Engineer: A histidine sits in a loop beside a hydrophobic patch on our target, an anti-sigma factor antagonist from a Phycisphaerae bacterium.

The target sequence is MTKMLQVDEVGGVIEVGFLEKNILDESNIQQVGEELNAAVEGKPTPQLILDFGNVEHLSSAALGILITMNNRVKDVGGKMCLANIRPQIFEIFKITKLDRIFTVHETAKAAREDLN

The starting minibinder is NDFFKMILSLLKDEEARKLFKQLISILFSLAQGFLEKKISLEKAEKRLNSFGKDLEDFGESIDEENKEFVDYLKDAEEDLKKLIKKKKKKEKQ

Here is the predicted structure of the unmutated complex.
């Protein structure tokens, strides 16, 4: 049972970092989903930042988890932002229009400012 | 394209949500493989044609309220087509 996420709460904002550089493995993706769900459990209107600064490769399989969490958070009136996405990954986001689904910021600081 | 309406549609129709996630994952994987040069120009064109046929079938089968998923995927498909076409033009020069 390998911990995938670092979860901190600062000023009512849940900040999530990734402990692994490659989010490729199906078992790791399931663990990421479980840890994300746990991070927002008991929060009526979660304010969430996912910090991708350590992520060098993001698999297409992880998108379902991210879309599901984005929808869940919005359904209860919360907000989810993605931050620090590497340029190579962000290029793929732009081509596939994922920057229209997710709120993306260059830095975690910018994401915190958007949430306030 | 009303982003809020698209999010609400995902929450209401689980089958449309599943299919959207499958289709966007296919596009992401294709774009990633092409940009990382792990698939050839010819293979990328073939896979994108196949995706386009699947997208046409999806568009014919879904309700009007889910049309924004189809429009989203068509926009993304078109951008990837343009990228592949641009690369193809450079190779012939």
């Amino acid at each position: 049972m390998t911990k995938m996420l670092q979860v901190d709460e600062v000023g009512g904002v849940i900040e999530v970092g990734f402990l692994e550089k490659n989010i490729l493995d199906e078992s790791n993706i399931q663990q990421v989903g479980e840890e994300l769900n746990a991070a927002v459990e008991g929060k009526p209107t979660p304010q969430l930042i996912l910090d991708f600064g350590n992520v060098e490769h993001l698999s297409s399989a992880a998108l379902g988890i991210l879309i599901t969490m984005n929808n869940r958070v919005k359904d209860v009136g919360g907000k989810m932002c993605l931050a620090n996405i590497r340029p190579q990954i962000f290029e793929i986001f732009k081509i596939t229009k994922l920057d229209r689904i997710f709120t993306v910021h260059e830095t975690a600081k910018a994401a915190r400012e958007d949430l306030n | 394209n009303d982003f809020f309406k698209m999010i609400l549609s995902l929450l209401k129709d689980e089958e449309a949500r599943k299919l959207f996630k499958q289709l966007i994952s296919i596009l992401f994987s294709l774009a990633q493989g092409f940009l990382e040069k792990k698939i050839s120009l010819e293979k990328a064109e073939k896979r994108l044609n196949s995706f386009g046929k699947d997208l046409e079938d999806f568009g014919e089968s879904i309700d009007e309220e889910n049309k924004e998923f189809v429009d989203y995927l068509k926009d993304a498909e078109e951008d990837l087509k343009k990228l592949i076409k641009k690369k193809k033009k450079k190779e012939k020069q």

Analyst: That is target H57. Every structure and binding effect here is computed, and none is an experimental result.

Engineer: Round one swaps binder residues: F3S/L27T/L35Y/E36S. F3 lies against target R100 and I101, and L35 against E91, I92 and I95. L27 grazes T96, and E36 grazes H57.

Analyst: Computed binding drops sharply against the reference, our best design so far. The binder shifts, and although T27 meets target I92, I95 and T96, the other swapped residues hold nothing steadily. Losing L35's hydrophobic packing may contribute.

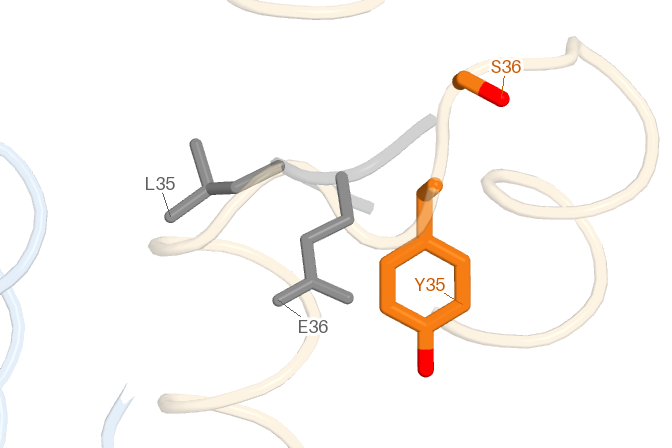
L35Y/E36S, with the old binder overlaid on the new pose and no target residue near enough to draw; close-ups show old side chains gray, new ones orange and target residues blue. The close-ups each come from a single predicted structure, whose polar contacts are dashed; a bond that most other predictions lack is treated as absent in the text.

Engineer: And F3Y/L10A/F28Y/A31Y? Loop residue L10 has no lasting contact. In helix 1, F28 nestles among target S60, L63, I92, F93 and L98, while A31 brushes I92, I95 and T96.

Analyst: It comes out far behind in the prediction, with no reliable placement. Tyrosine may be too bulky for position 31.

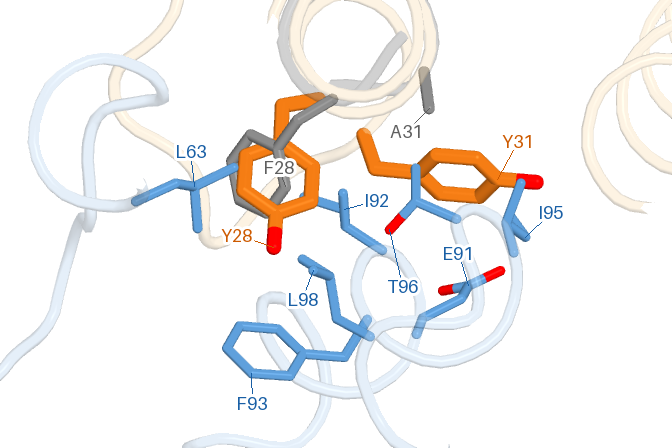
F28Y/A31Y overlaid on the reference pose, near target L63, I92, F93 and T96.

Engineer: What about F20L/D79G? F20 rests on target I101, and D79, in helix 3, forms a salt bridge with K97.

Analyst: The modelled interaction gets much weaker. Neither replacement keeps a steady contact, and binder Y72 loses backbone hydrogen bonds to target K97 and L98. Leucine may lack the ring's reach.

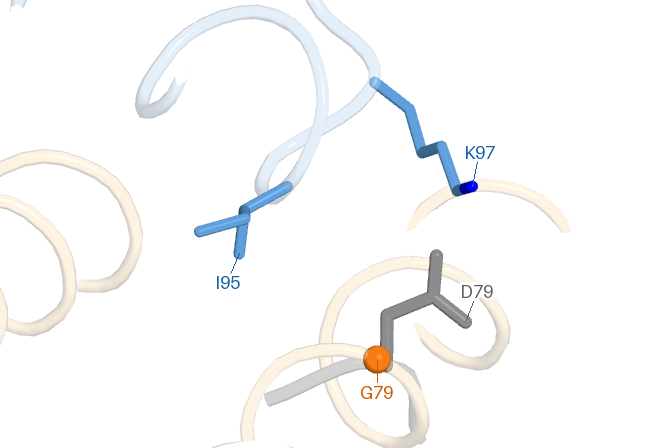
D79G beside target I95 and K97.

Engineer: Next is F3Y/L10I/L27E/L35F, revisiting L27 near target T96 and L35 on the I95 helix, along with both loop positions.

Analyst: It is expected to hurt badly, and the pose is uncertain. Glutamate at 27 could put a charge against a largely nonpolar surface.

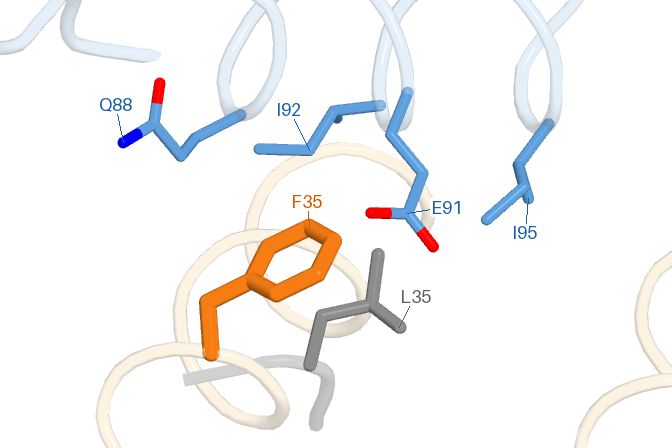
L35F overlaid on the reference pose, near target E91, I92 and I95.

Engineer: N1Y/I24N/F28L/D79A? N1 skims target R100, and I24 lightly touches L63, I67, T96 and L98. F28 fills its pocket and D79 pairs with K97.

Analyst: Computed binding goes far down, without a dependable pose. Shrinking 28 while making 24 polar plausibly weakens the hydrophobic center.

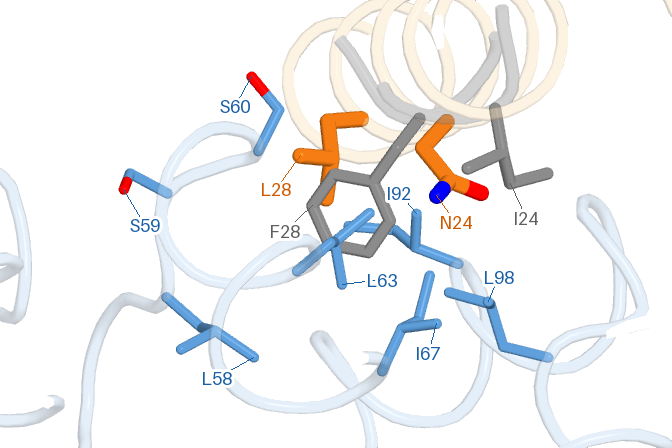
F28L/I24N overlaid on the reference pose, near target L63, I67, I92 and L98.

Engineer: Take F20W/F28W/Y72F/A76L. Besides the rings on target I101 and in the pocket, this changes Y72, which hydrogen-bonds to the backbone of T96, K97 and L98, and A76, which sits on T96.

Analyst: The prediction puts it far behind and cannot place it convincingly. Enlarging several side chains may crowd the interface.

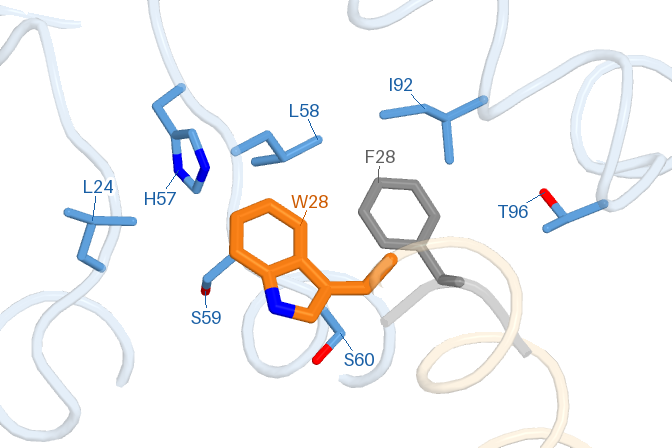
F28W overlaid on the reference pose, near target L58, S60 and I92.

Engineer: How about L10Y/F28L, changing the contact-free leucine and the ring beside target F93?

Analyst: The modelled interaction weakens greatly, and no trustworthy pose emerges. Leucine at 28 is the likelier cause, since it could leave the pocket underfilled.

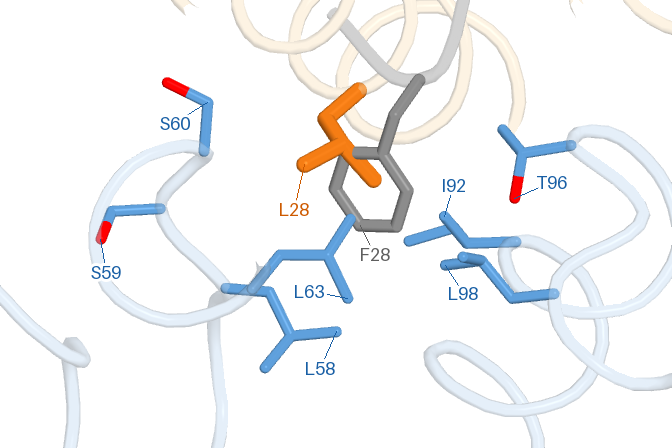
F28L near target L63, I92 and L98.

Engineer: F28Y/S29D/Q32R/D79S again alters the pocket ring and K97's partner. S29 grazes target S60, while Q32 lies on I92 and hydrogen-bonds to H57 and the L58 backbone.

Analyst: Computed binding falls steeply, leaving the arrangement unresolved. Arginine may fit poorly into glutamine's hydrogen-bonding niche, though no swap is isolated.

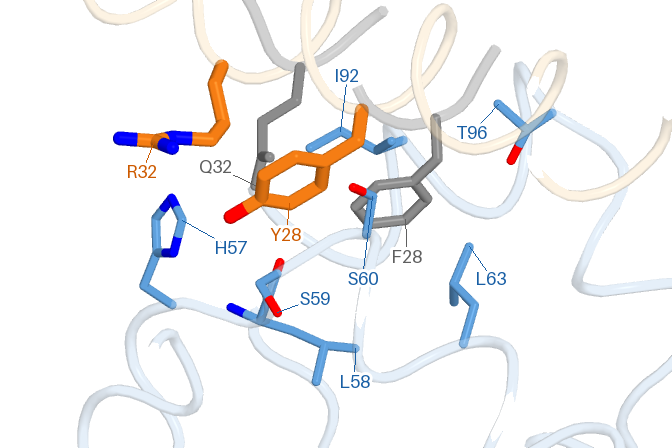
F28Y/Q32R overlaid on the reference pose, near target H57, L58 and S60.

Engineer: Then F20G/D79A, at the contacts with target I101 and K97?

Analyst: That is expected to hurt a lot. G20 makes no stable contact, A79 only brushes target I95 and K97, and Y72 again loses backbone bonds. Glycine removes packing and may loosen helix 1.

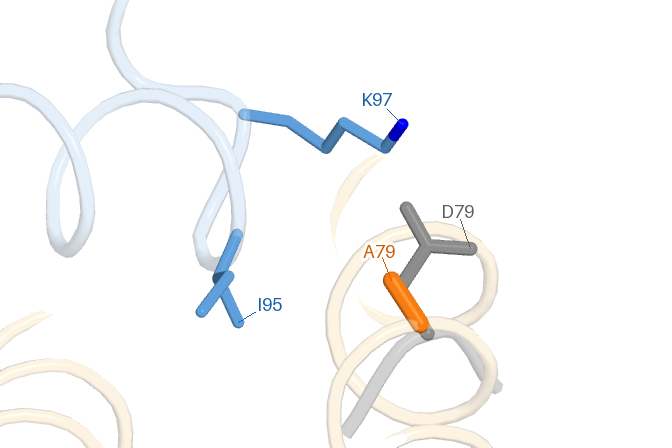
D79A beside target I95 and K97.

Engineer: L10Q/A76W? L10 has no regular partner, and A76 rests against target T96.

Analyst: It lands far behind in the prediction, with no credible pose. Tryptophan probably cannot fit where alanine approaches so closely.

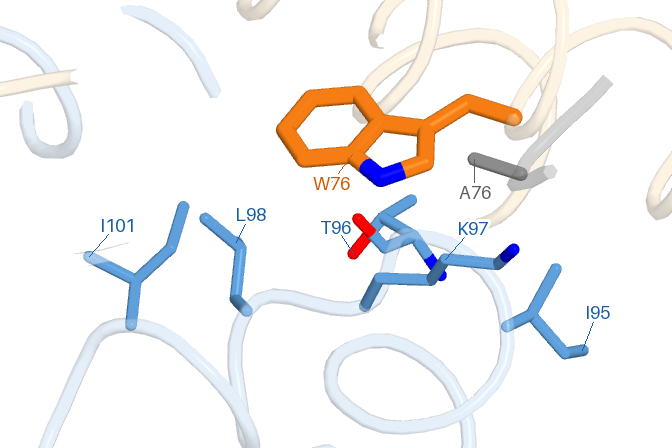
A76W near target I95, T96 and K97.

Engineer: Consider L10Y/Y72D. Beyond its backbone bonds, Y72 leans on target K97, R100 and I101, whereas L10 holds nothing.

Analyst: Computed binding is about level. Y10 stays unengaged, while D72 forms a salt bridge with target R100, perhaps offsetting the lost tyrosine contacts. Tolerating Y10 here also points toward F28L as round seven's problem.

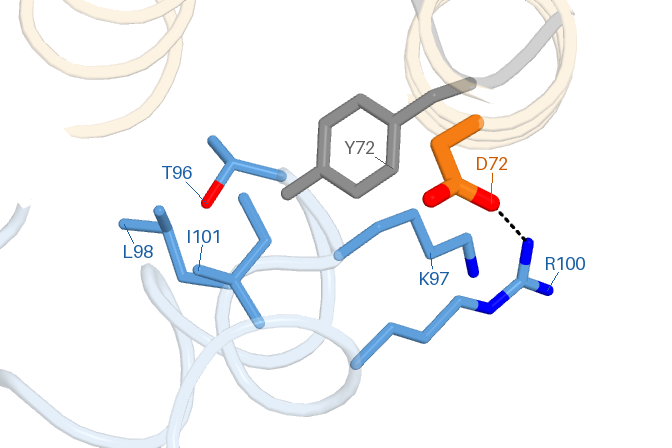
Y72D near target K97, R100 and I101.

Engineer: What does F28Y/A31V do? F28 occupies the pocket, and A31 only just reaches target I92, I95 and T96.

Analyst: The modelled interaction gets stronger, and this becomes the reference. Y28 keeps the pocket contacts and adds a hydrogen bond to the target's L58 backbone. V31 sits firmly on I92, I95 and T96. The hydroxyl and the modest extra bulk may both help, so the earlier F28Y setbacks probably reflect the accompanying swaps.

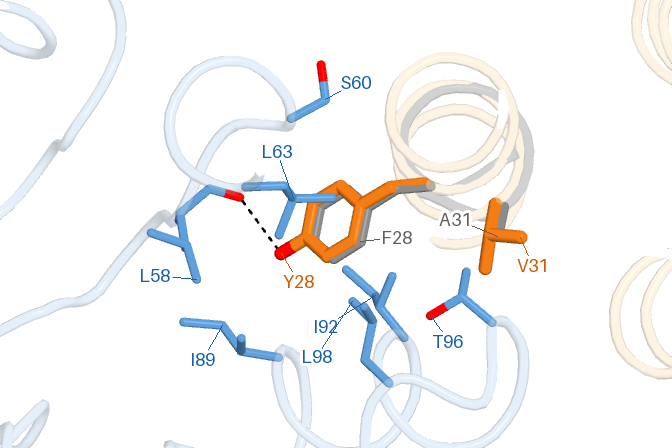
F28Y/A31V near target L58, L63, I92 and T96.

Engineer: From there, L27I/V31Y/Y72F/A76E? L27 and A76 contact target T96, V31 covers I92, I95 and T96, and Y72 bonds to the backbone around K97.

Analyst: Computed binding goes down heavily, and the placement is doubtful. Tyrosine at 31 again suggests crowding, and F72 offers neither a hydroxyl nor a charge.

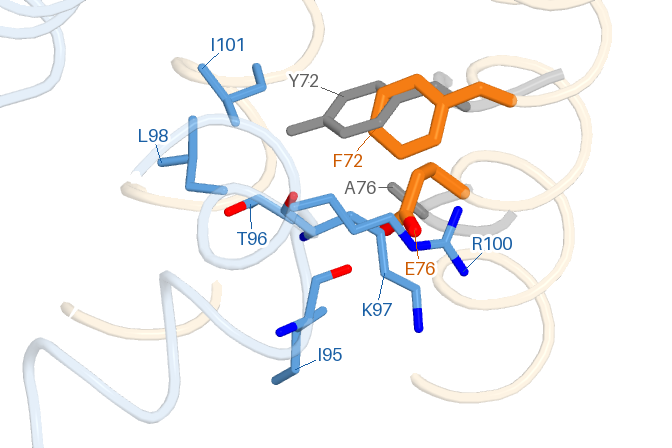
Y72F/A76E overlaid on the reference pose, near target T96, K97 and R100.

Engineer: L11Y/D79V? Loop residue L11 touches target N71 and D75, and D79 has its K97 salt bridge.

Analyst: The prediction is essentially unchanged, so the reference stays. Y11 disengages, while V79 and binder L83 settle on target I95. That packing may replace the bridge, which casts more suspicion on losing F20 in rounds three and nine.

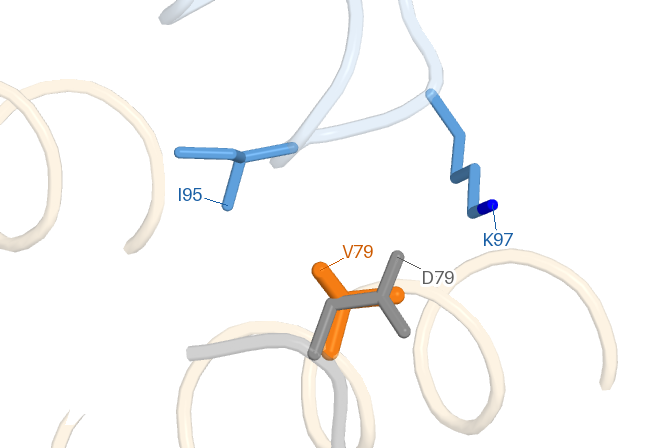
D79V beside target I95 and K97.

Engineer: And F4Y/Q32E/Y72E/L80F? F4 lies on target K74, Q32 bonds to H57 and L58, Y72 grips the backbone around K97, and L80 grazes I95.

Analyst: The modelled interaction holds roughly steady, and the swaps are not kept. Y4 loses contact, and E32 retains target H57 but drops the L58 bond. E72 pairs with R100 and F80 rests on I95, so gains and losses may cancel.

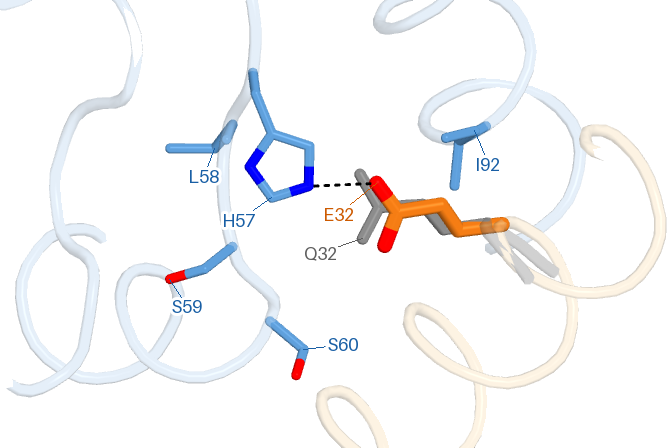
Q32E near target H57, L58 and I92.

Engineer: What about F3L/I7Q/R17W/I24V? F3 contacts target R100 and I101, I7 meets K74, and I24 meets L98. R17 has no stable partner.

Analyst: It comes out ahead in the prediction and becomes the reference. L3 lets go and Q7 only skims target K74, but W17 lies across I67 and N71, and V24 meets I67. Better coverage of that helix may explain the gain, although no single swap can take credit.

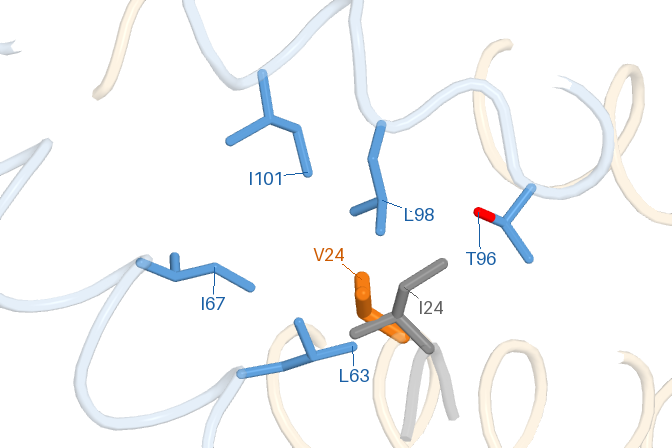
I24V near target L63, I67 and L98.

Engineer: Which design is best overall?

Analyst: That one, carrying F3L/I7Q/R17W/I24V/F28Y/A31V. Its interface is confidently modelled, and its computed binding exceeds the start's.

Its sequence is NDLFKMQLSLLKDEEAWKLFKQLVSILYSLVQGFLEKKISLEKAEKRLNSFGKDLEDFGESIDEENKEFVDYLKDAEEDLKKLIKKKKKKEKQ

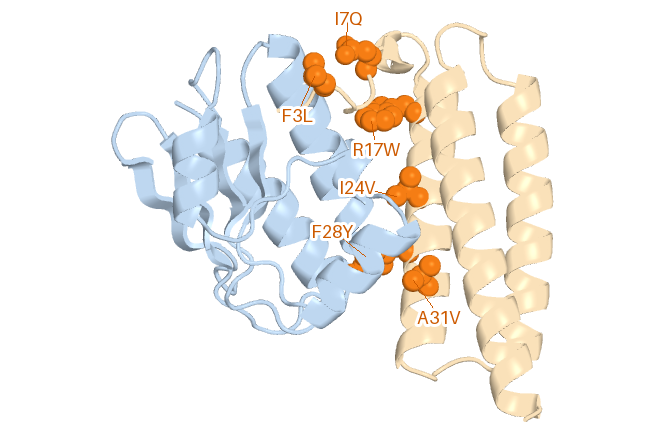
The final complex, with the target pale blue, the binder pale orange and side chains differing from the start as orange spheres.

Engineer: So what does this target want?

Analyst: The predictions favor a hydrophobic center with polar edges. Binder position 28 suits an aromatic ring among target L63, I92, F93 and L98, with tyrosine also reaching the L58 backbone. Alongside it, they favor compact valine at 31, leucine at 35 on I95, and a hydrogen-bonding partner for H57 at 32. F20 covers I101, while W17 and V24 cover I67.

At the target's basic edge, position 72 accepts tyrosine for the backbone or an acid for R100. Position 79 accepts aspartate for K97 or valine for I95. Most swaps came in groups, so the cautions are inferences: avoid shrinking 20 or 28, adding a large ring at 31, or putting bulk at 76.